Redesigning a minibinder against a bacterial HEPN domain-containing protein

The target is a bacterial HEPN domain-containing protein with this sequence: MKSHIEYWKKSAQKNWKTSLDLFKTKHYDACLFFCHLTIEKLLKGLVVQETKTPAPHTHDLIKLAHLARIDLSSEQAEQFNEISTFNIVGRYQDEKNAFHKKITKPYCEKWLKTSEKLYLWLKKEYQNQ

The starting minibinder has 88 residues: QEKIEIDSPEDLMSSMLEVGMMMYVELKRKKGMSDKEIAKLYLEEINKKFSKKNVELFISLLKNDENYREIFESILGKEFLEFLLESQ

Computed backbone of the complex, before any changes:
């Protein structure tokens, strides 16, 4: 199981670097998608650490946090809910104008910064379990 | 090595999009590969990693579900998706 934990952590780090590259190349929707993947993979590593079993293939950040026994603040839960909209599977109902209209450079930059704070916080959570 | 089997259509489509985005960044941005070539390599990669049942469901959803098709087009590009589906 330790190799699975390191796999998830390294995969998240790679995805985080990819999100930064995508922001620089102005691929804002893809940048945000990789922000979601980064958080998801860190949570999956924490699930493996907590349960001693392989992580599920789910994309649901709140479910993963629950399985990892991580308490979310009200602010963190709201942030997870917004980041969940960056994954096509979690927010597929009506993605027409609303999805494309909210994806601007300022919006992407705000959520890239928020995702960075969450990324660093979740890395610290590996030591608290 | 065992192939991945995902039961949830939503989780399957998310995993397939992840593979596509990782390949697109590596092959198009870094190496300048065409969308047609990337689509071919993408099909080879998902057939290698995922069960036959999962790959068939993925293609079926892209062909038959406008919402999934629009999401893949918006993120990976229309030309990539056209070449992907023409190969099937």

All structures and outcomes here are computed predictions, and no binding has been measured.

The first step, V25A in helix 1 of the binder, is expected to hurt. In the parent sequence, meaning the best design so far, V25 rests against target L22. With alanine, the binder has no reliable placement on the target, probably because a lone methyl group covers the leucine poorly. The change is dropped.

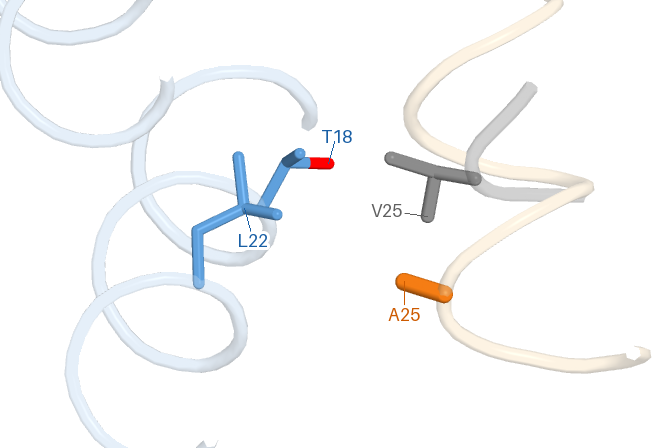
V25A is shown with target T18 and L22, with the old side chain gray, the new one orange and target residues blue. Only one of the repeated predictions is pictured each time, with dashes for its possible hydrogen bonds; only those that persist from model to model count as bonds in the text.

The next change, M21D, also has a negative predicted effect. Binder M21 lies against target A30 and F34, whereas the aspartate variant cannot be positioned with confidence. A likely reason is the cost of stripping water from a charged group to set it on a nonpolar patch.

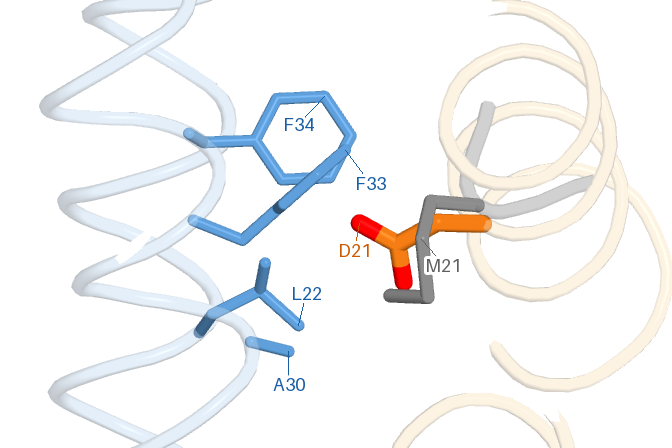
M21D is overlaid on the parent pose beside target L22, A30, F33 and F34.

With V25I, the modelled interaction gets weaker. Isoleucine keeps valine's branching and adds just one carbon, yet the binding arrangement becomes uncertain. Since both a smaller and a larger residue lose to valine, the fit against target L22 may be sensitive to size.

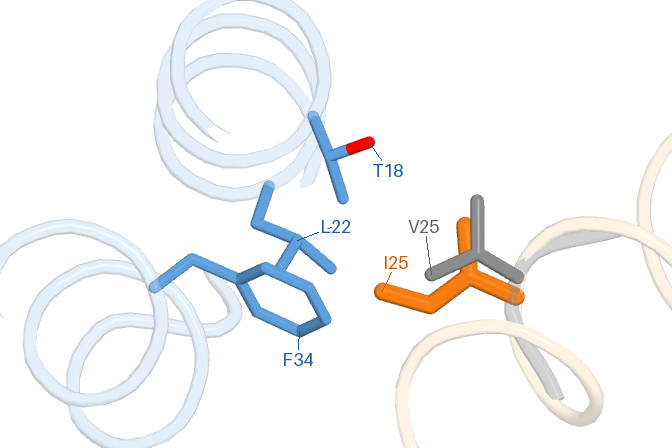
V25I is overlaid on the parent pose near target T18, L22 and F34.

D11P, early in helix 1, is predicted to be damaging. The aspartate touches target loop residues H57 and T58 and hydrogen bonds to H59, including its backbone. The variant has no convincing bound position. Proline cannot replace those side-chain bonds and may also distort the binder's backbone.

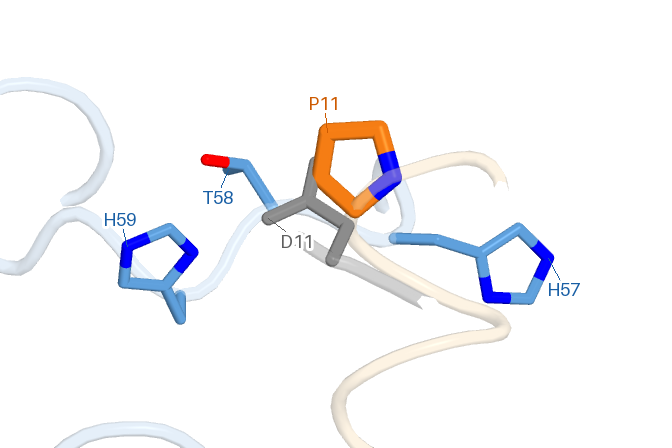
D11P is superimposed on the parent pose with target H57, T58 and H59.

One position earlier, E10W gives a poorer predicted binder. Binder E10 only grazes target H59 and V89, and tryptophan leaves the complex poorly defined. Its large ring may crowd these loops, although the contacts do not establish a cause. The starting design remains the parent sequence.

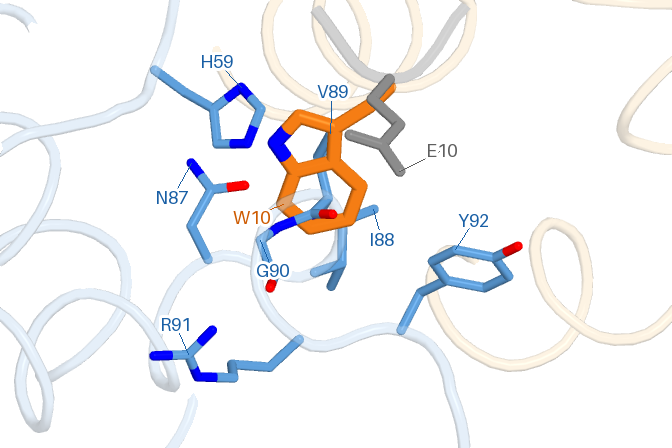
E10W is superimposed on the parent pose near target H59 and residues N87 to Y92.

M22E, in helix 1, is expected to help. The methionine lies against target K14 and F34. Glutamate still touches K14, but now forms a salt bridge with it and a hydrogen bond to target N15, which suggests that this edge of the nonpolar patch suits an acid. Elsewhere, binder M13 meets target V89, binder V25 meets target D21, and binder E70 hydrogen bonds to target Q93. M22E enters the parent sequence.

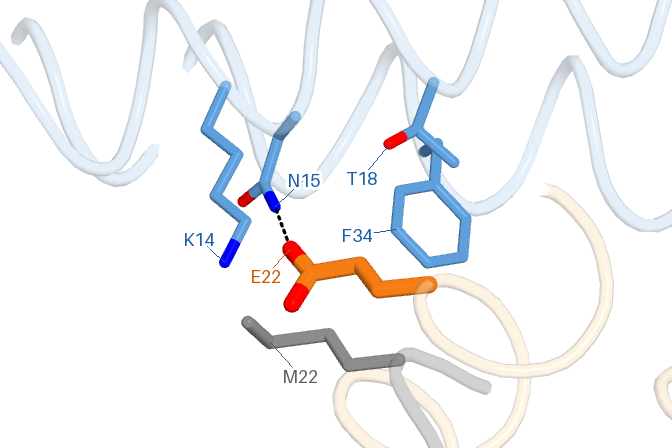
M22E is shown with target K14, N15, T18 and F34.

On this background, the predicted effect of S14E is negative. The small serine in helix 1 only brushes target F33, L37 and V89. Glutamate reaches target L37 and hydrogen bonds to target N87, but also approaches the like charge of target E40. Binder E10 and M13 lose their contacts with target V89, while binder R29 trades a salt bridge to target D21 for a hydrogen bond to target H27. Here the costs appear to outweigh the gains, and serine stays.

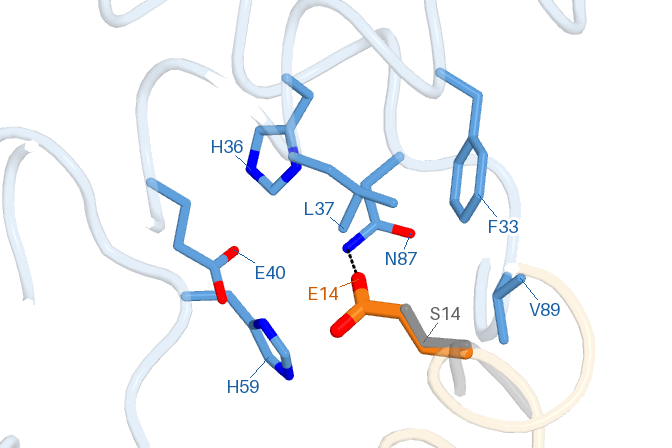
S14E is shown among target F33, L37, E40, N87 and V89.

N67I, in helix 4, is predicted to be severely damaging. The asparagine hydrogen bonds to target K96, with a backbone bond as well, and the isoleucine variant finds no dependable binding mode. A hydrocarbon side chain cannot stand in for the amide, which may account for part of the loss.

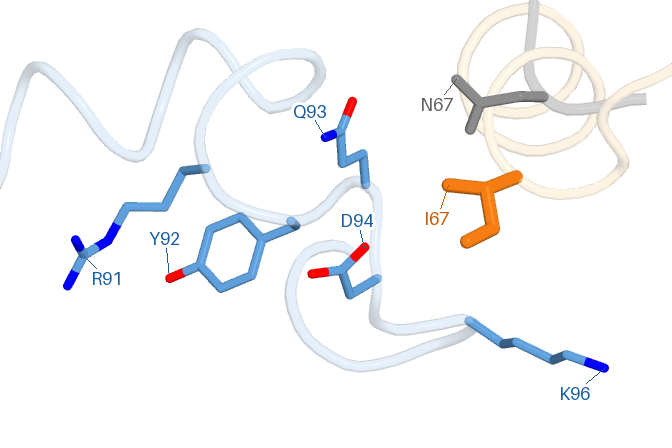
N67I is shown near target R91, Y92, Q93, D94 and K96.

At the same position, N67V is also expected to hurt, though less. Valine makes no consistent contact with the target, so the bonds to target K96 are gone. Both results suggest that the polar asparagine suits this site better than a branched nonpolar residue.

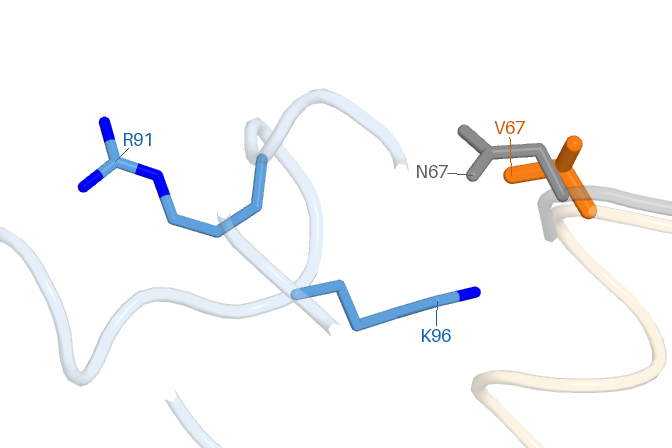
N67V is shown with target R91 and K96.

E70F, further along helix 4, weakens the modelled interaction. A hydrogen bond to target Q93 gives way to contact between the ring and target K96, apparently a poor exchange on such a polar surface.

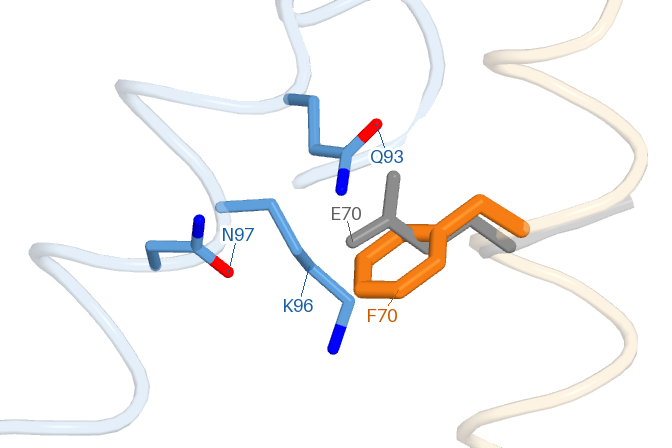
E70F is shown beside target Q93, K96 and N97.

The combination S15A+N47T+V55I yields a poorer predicted binder. These positions, in helices 1, 2 and 3 respectively, have no persistent target contact before or after, so the effect is presumably indirect and cannot be assigned to one change. Binder Y24 gains packing and a hydrogen bond with target H27, but binder E10 and M13 leave target V89, and binder I75 leaves target F33.

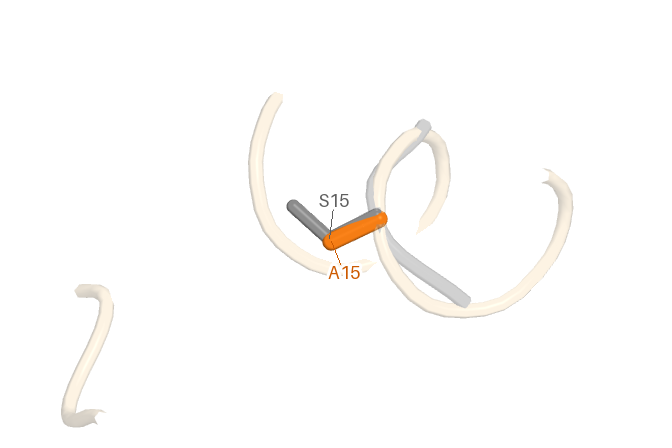
S15A is shown with no target residue close enough to draw.

E18G is expected to hurt badly. From helix 1, E18 lies across target F34 and L37, hydrogen bonds to target N15 and forms a salt bridge with target K41. With glycine, no trustworthy complex emerges. Removing the side chain takes away both nonpolar and polar contacts, and may loosen the helix too.

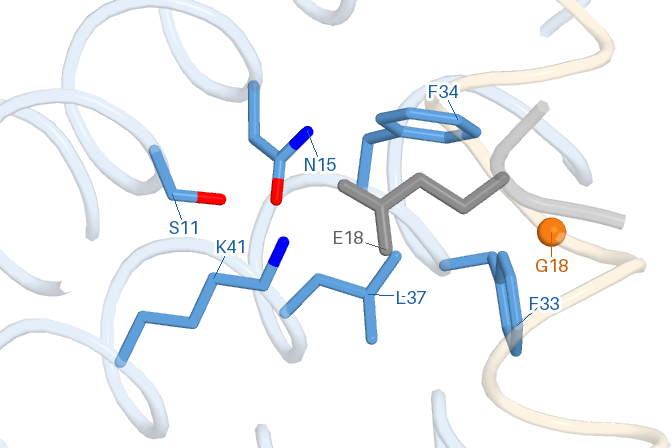
E18G is overlaid on the parent pose with target N15, F34, L37 and K41.

With E10L+Y24Q+E70Y, the modelled interaction gets much weaker. In the parent sequence, binder E10 touches target V89 and G90, binder Y24 skims target H27, and binder E70 hydrogen bonds to target Q93. The variant's placement is too uncertain to show which change matters most.

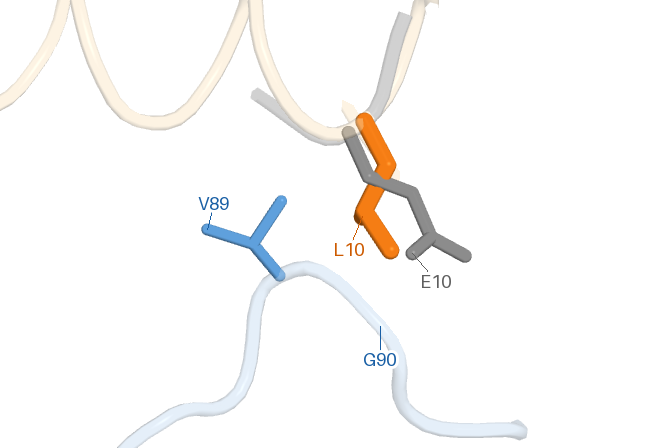
E10L is superimposed on the parent pose beside target V89 and G90.

M21I+Y24S+V25W, all in helix 1, has a strongly negative predicted effect. Binder M21 and V25 jointly cover target L22, and also touch target F34 and D21 respectively, while binder Y24 lies just within reach of target H27. The variant has no well-defined bound position. A bulky W25 would fit the size sensitivity inferred earlier, but this step does not isolate it.

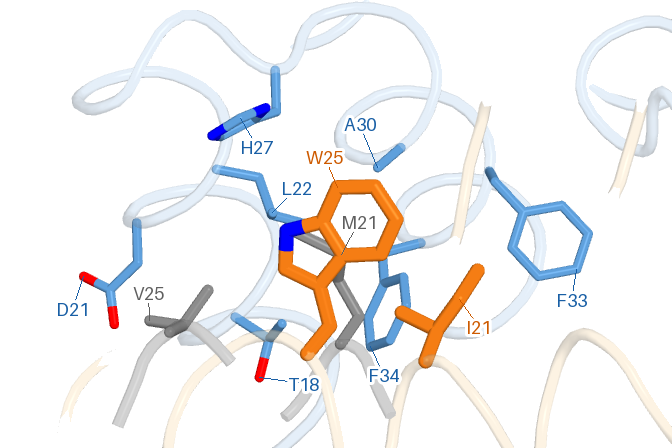
M21I and V25W are shown with target D21, L22, H27 and F34.

E18R makes a far poorer predicted binder. The acid that pairs with target K41 and bonds to target N15 becomes a base, and the binder can no longer be placed reliably. Repulsion from K41 is plausible, although the glycine result suggests that losing the glutamate is costly in itself. The parent sequence still carries only M22E.

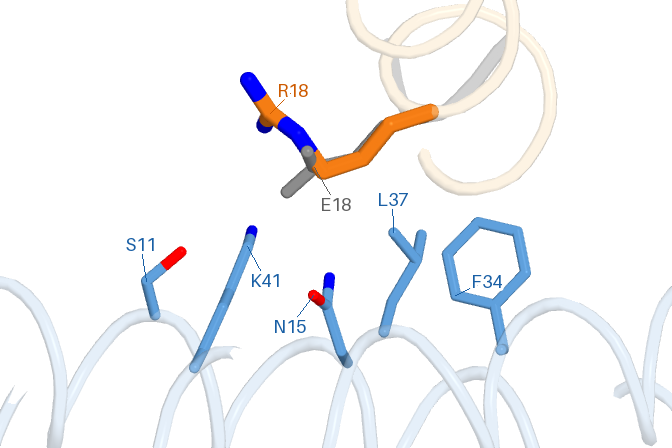
E18R is overlaid on the parent pose near target N15, F34, L37 and K41.

I75F, in helix 4, is predicted to be highly advantageous. Isoleucine contacts target A30, F33 and I88, and phenylalanine keeps these while extending to target D29. The broader ring probably fills this largely nonpolar patch better and offers F33 an aromatic partner. Binder M13 loses target V89 as binder S14 gains it, binder E22 meets target F34, and binder K30 forms a salt bridge with target D21. I75F is carried forward.

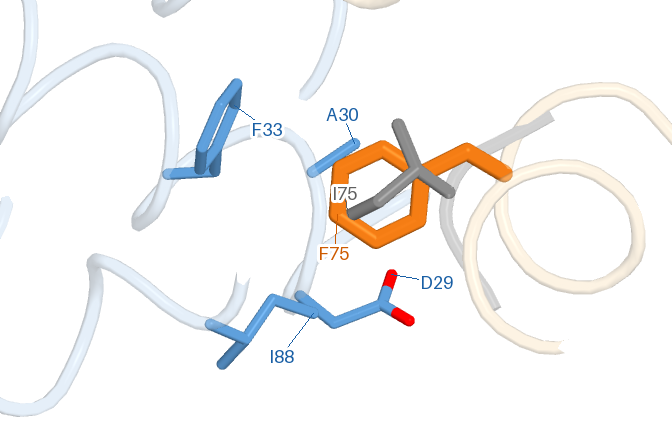
I75F is shown with target D29, A30, F33 and I88.

For S14E+M21G+R29I, the predicted effect is positive. Binder position 14 exchanges target V89 for F33 and L37 and bonds to N87, again close to the like charge of E40. Where binder M21 presses on target L22 and F34, glycine scarcely reaches T18 and F34. Binder I29 keeps the arginine's contact with target T25 but not its hydrogen bond to target H27, which binder Y24 now touches and bonds to. Binder F75 loses target I88.

All three changes join the parent sequence, even though S14E alone is predicted to hurt on the earlier background. Removing the methionine side chain may let helix 1 settle differently, but F75 is now present too, and no single change can take the credit.

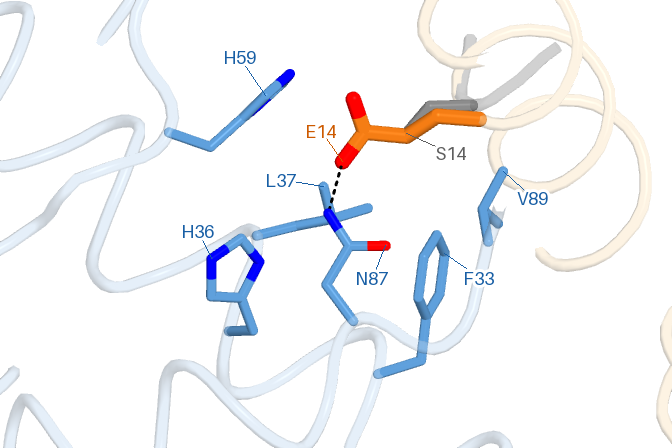
S14E is shown with target F33, H36, L37, H59, N87 and V89.

D65N, in a binder loop, is predicted to be tolerated, with essentially no change. Neither residue holds a contact with the target, and added packing between binder N67 and target K96 brings no clear benefit. The parent sequence keeps D65.

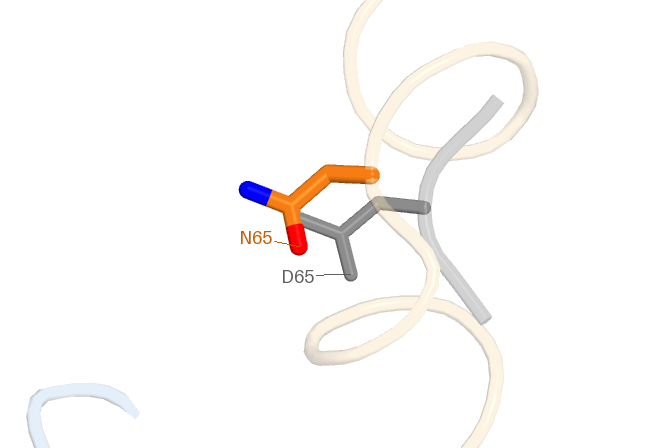
D65N is shown with no target residue near enough to appear.

D11G is expected to hurt. The aspartate hydrogen bonds to target H59, whereas glycine has no lasting target contact. Together with D11P, this suggests that the bond matters, though both replacements can also disturb a helix. D11 is retained.

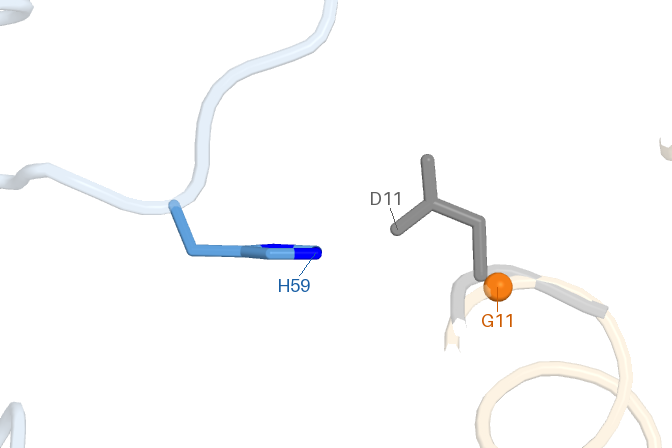
D11G is shown beside target H59.

The best design overall, a far better predicted binder than the start and one with a confidently modelled interface, carries S14E+M21G+M22E+R29I+I75F: QEKIEIDSPEDLMESMLEVGGEMYVELKIKKGMSDKEIAKLYLEEINKKFSKKNVELFISLLKNDENYREIFESFLGKEFLEFLLESQ

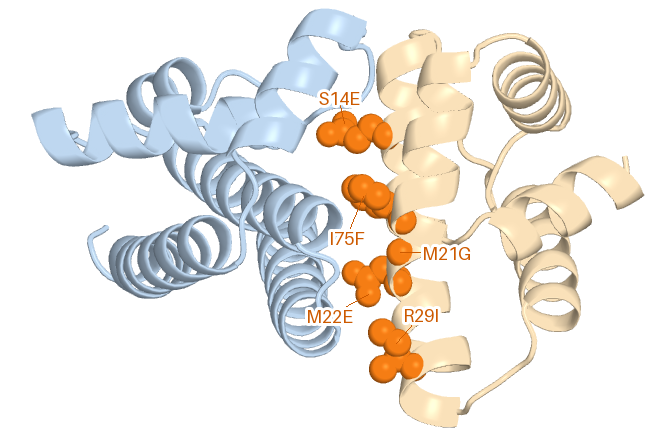
The final complex is shown with the target pale blue, the binder pale orange and the side chains that differ from the start as orange spheres.

Against this target, the predictions favor a binder whose helices 1 and 4 cover the nonpolar surface around target L22, A30, F33, F34 and L37 and match the polar groups at its rim. Helix 1 does best with glutamate at 18, facing target N15 and K41, glutamate at 22, facing target K14 and N15, and aspartate at 11 for target H59. Among nonpolar side chains, the preferences are valine at 25 against target L22 and an aromatic ring at 75 against target A30 and F33. Binder L17 and I71 also pack at the interface, though neither is varied. E14, G21 and I29 are supported only as a set.

The predictions favor keeping binder N67 and E70 polar near target Q93 and K96. They argue against removing or reversing the charge at 18, placing aspartate at 21, resizing the valine at 25, putting tryptophan at 10, or using glycine or proline at 11.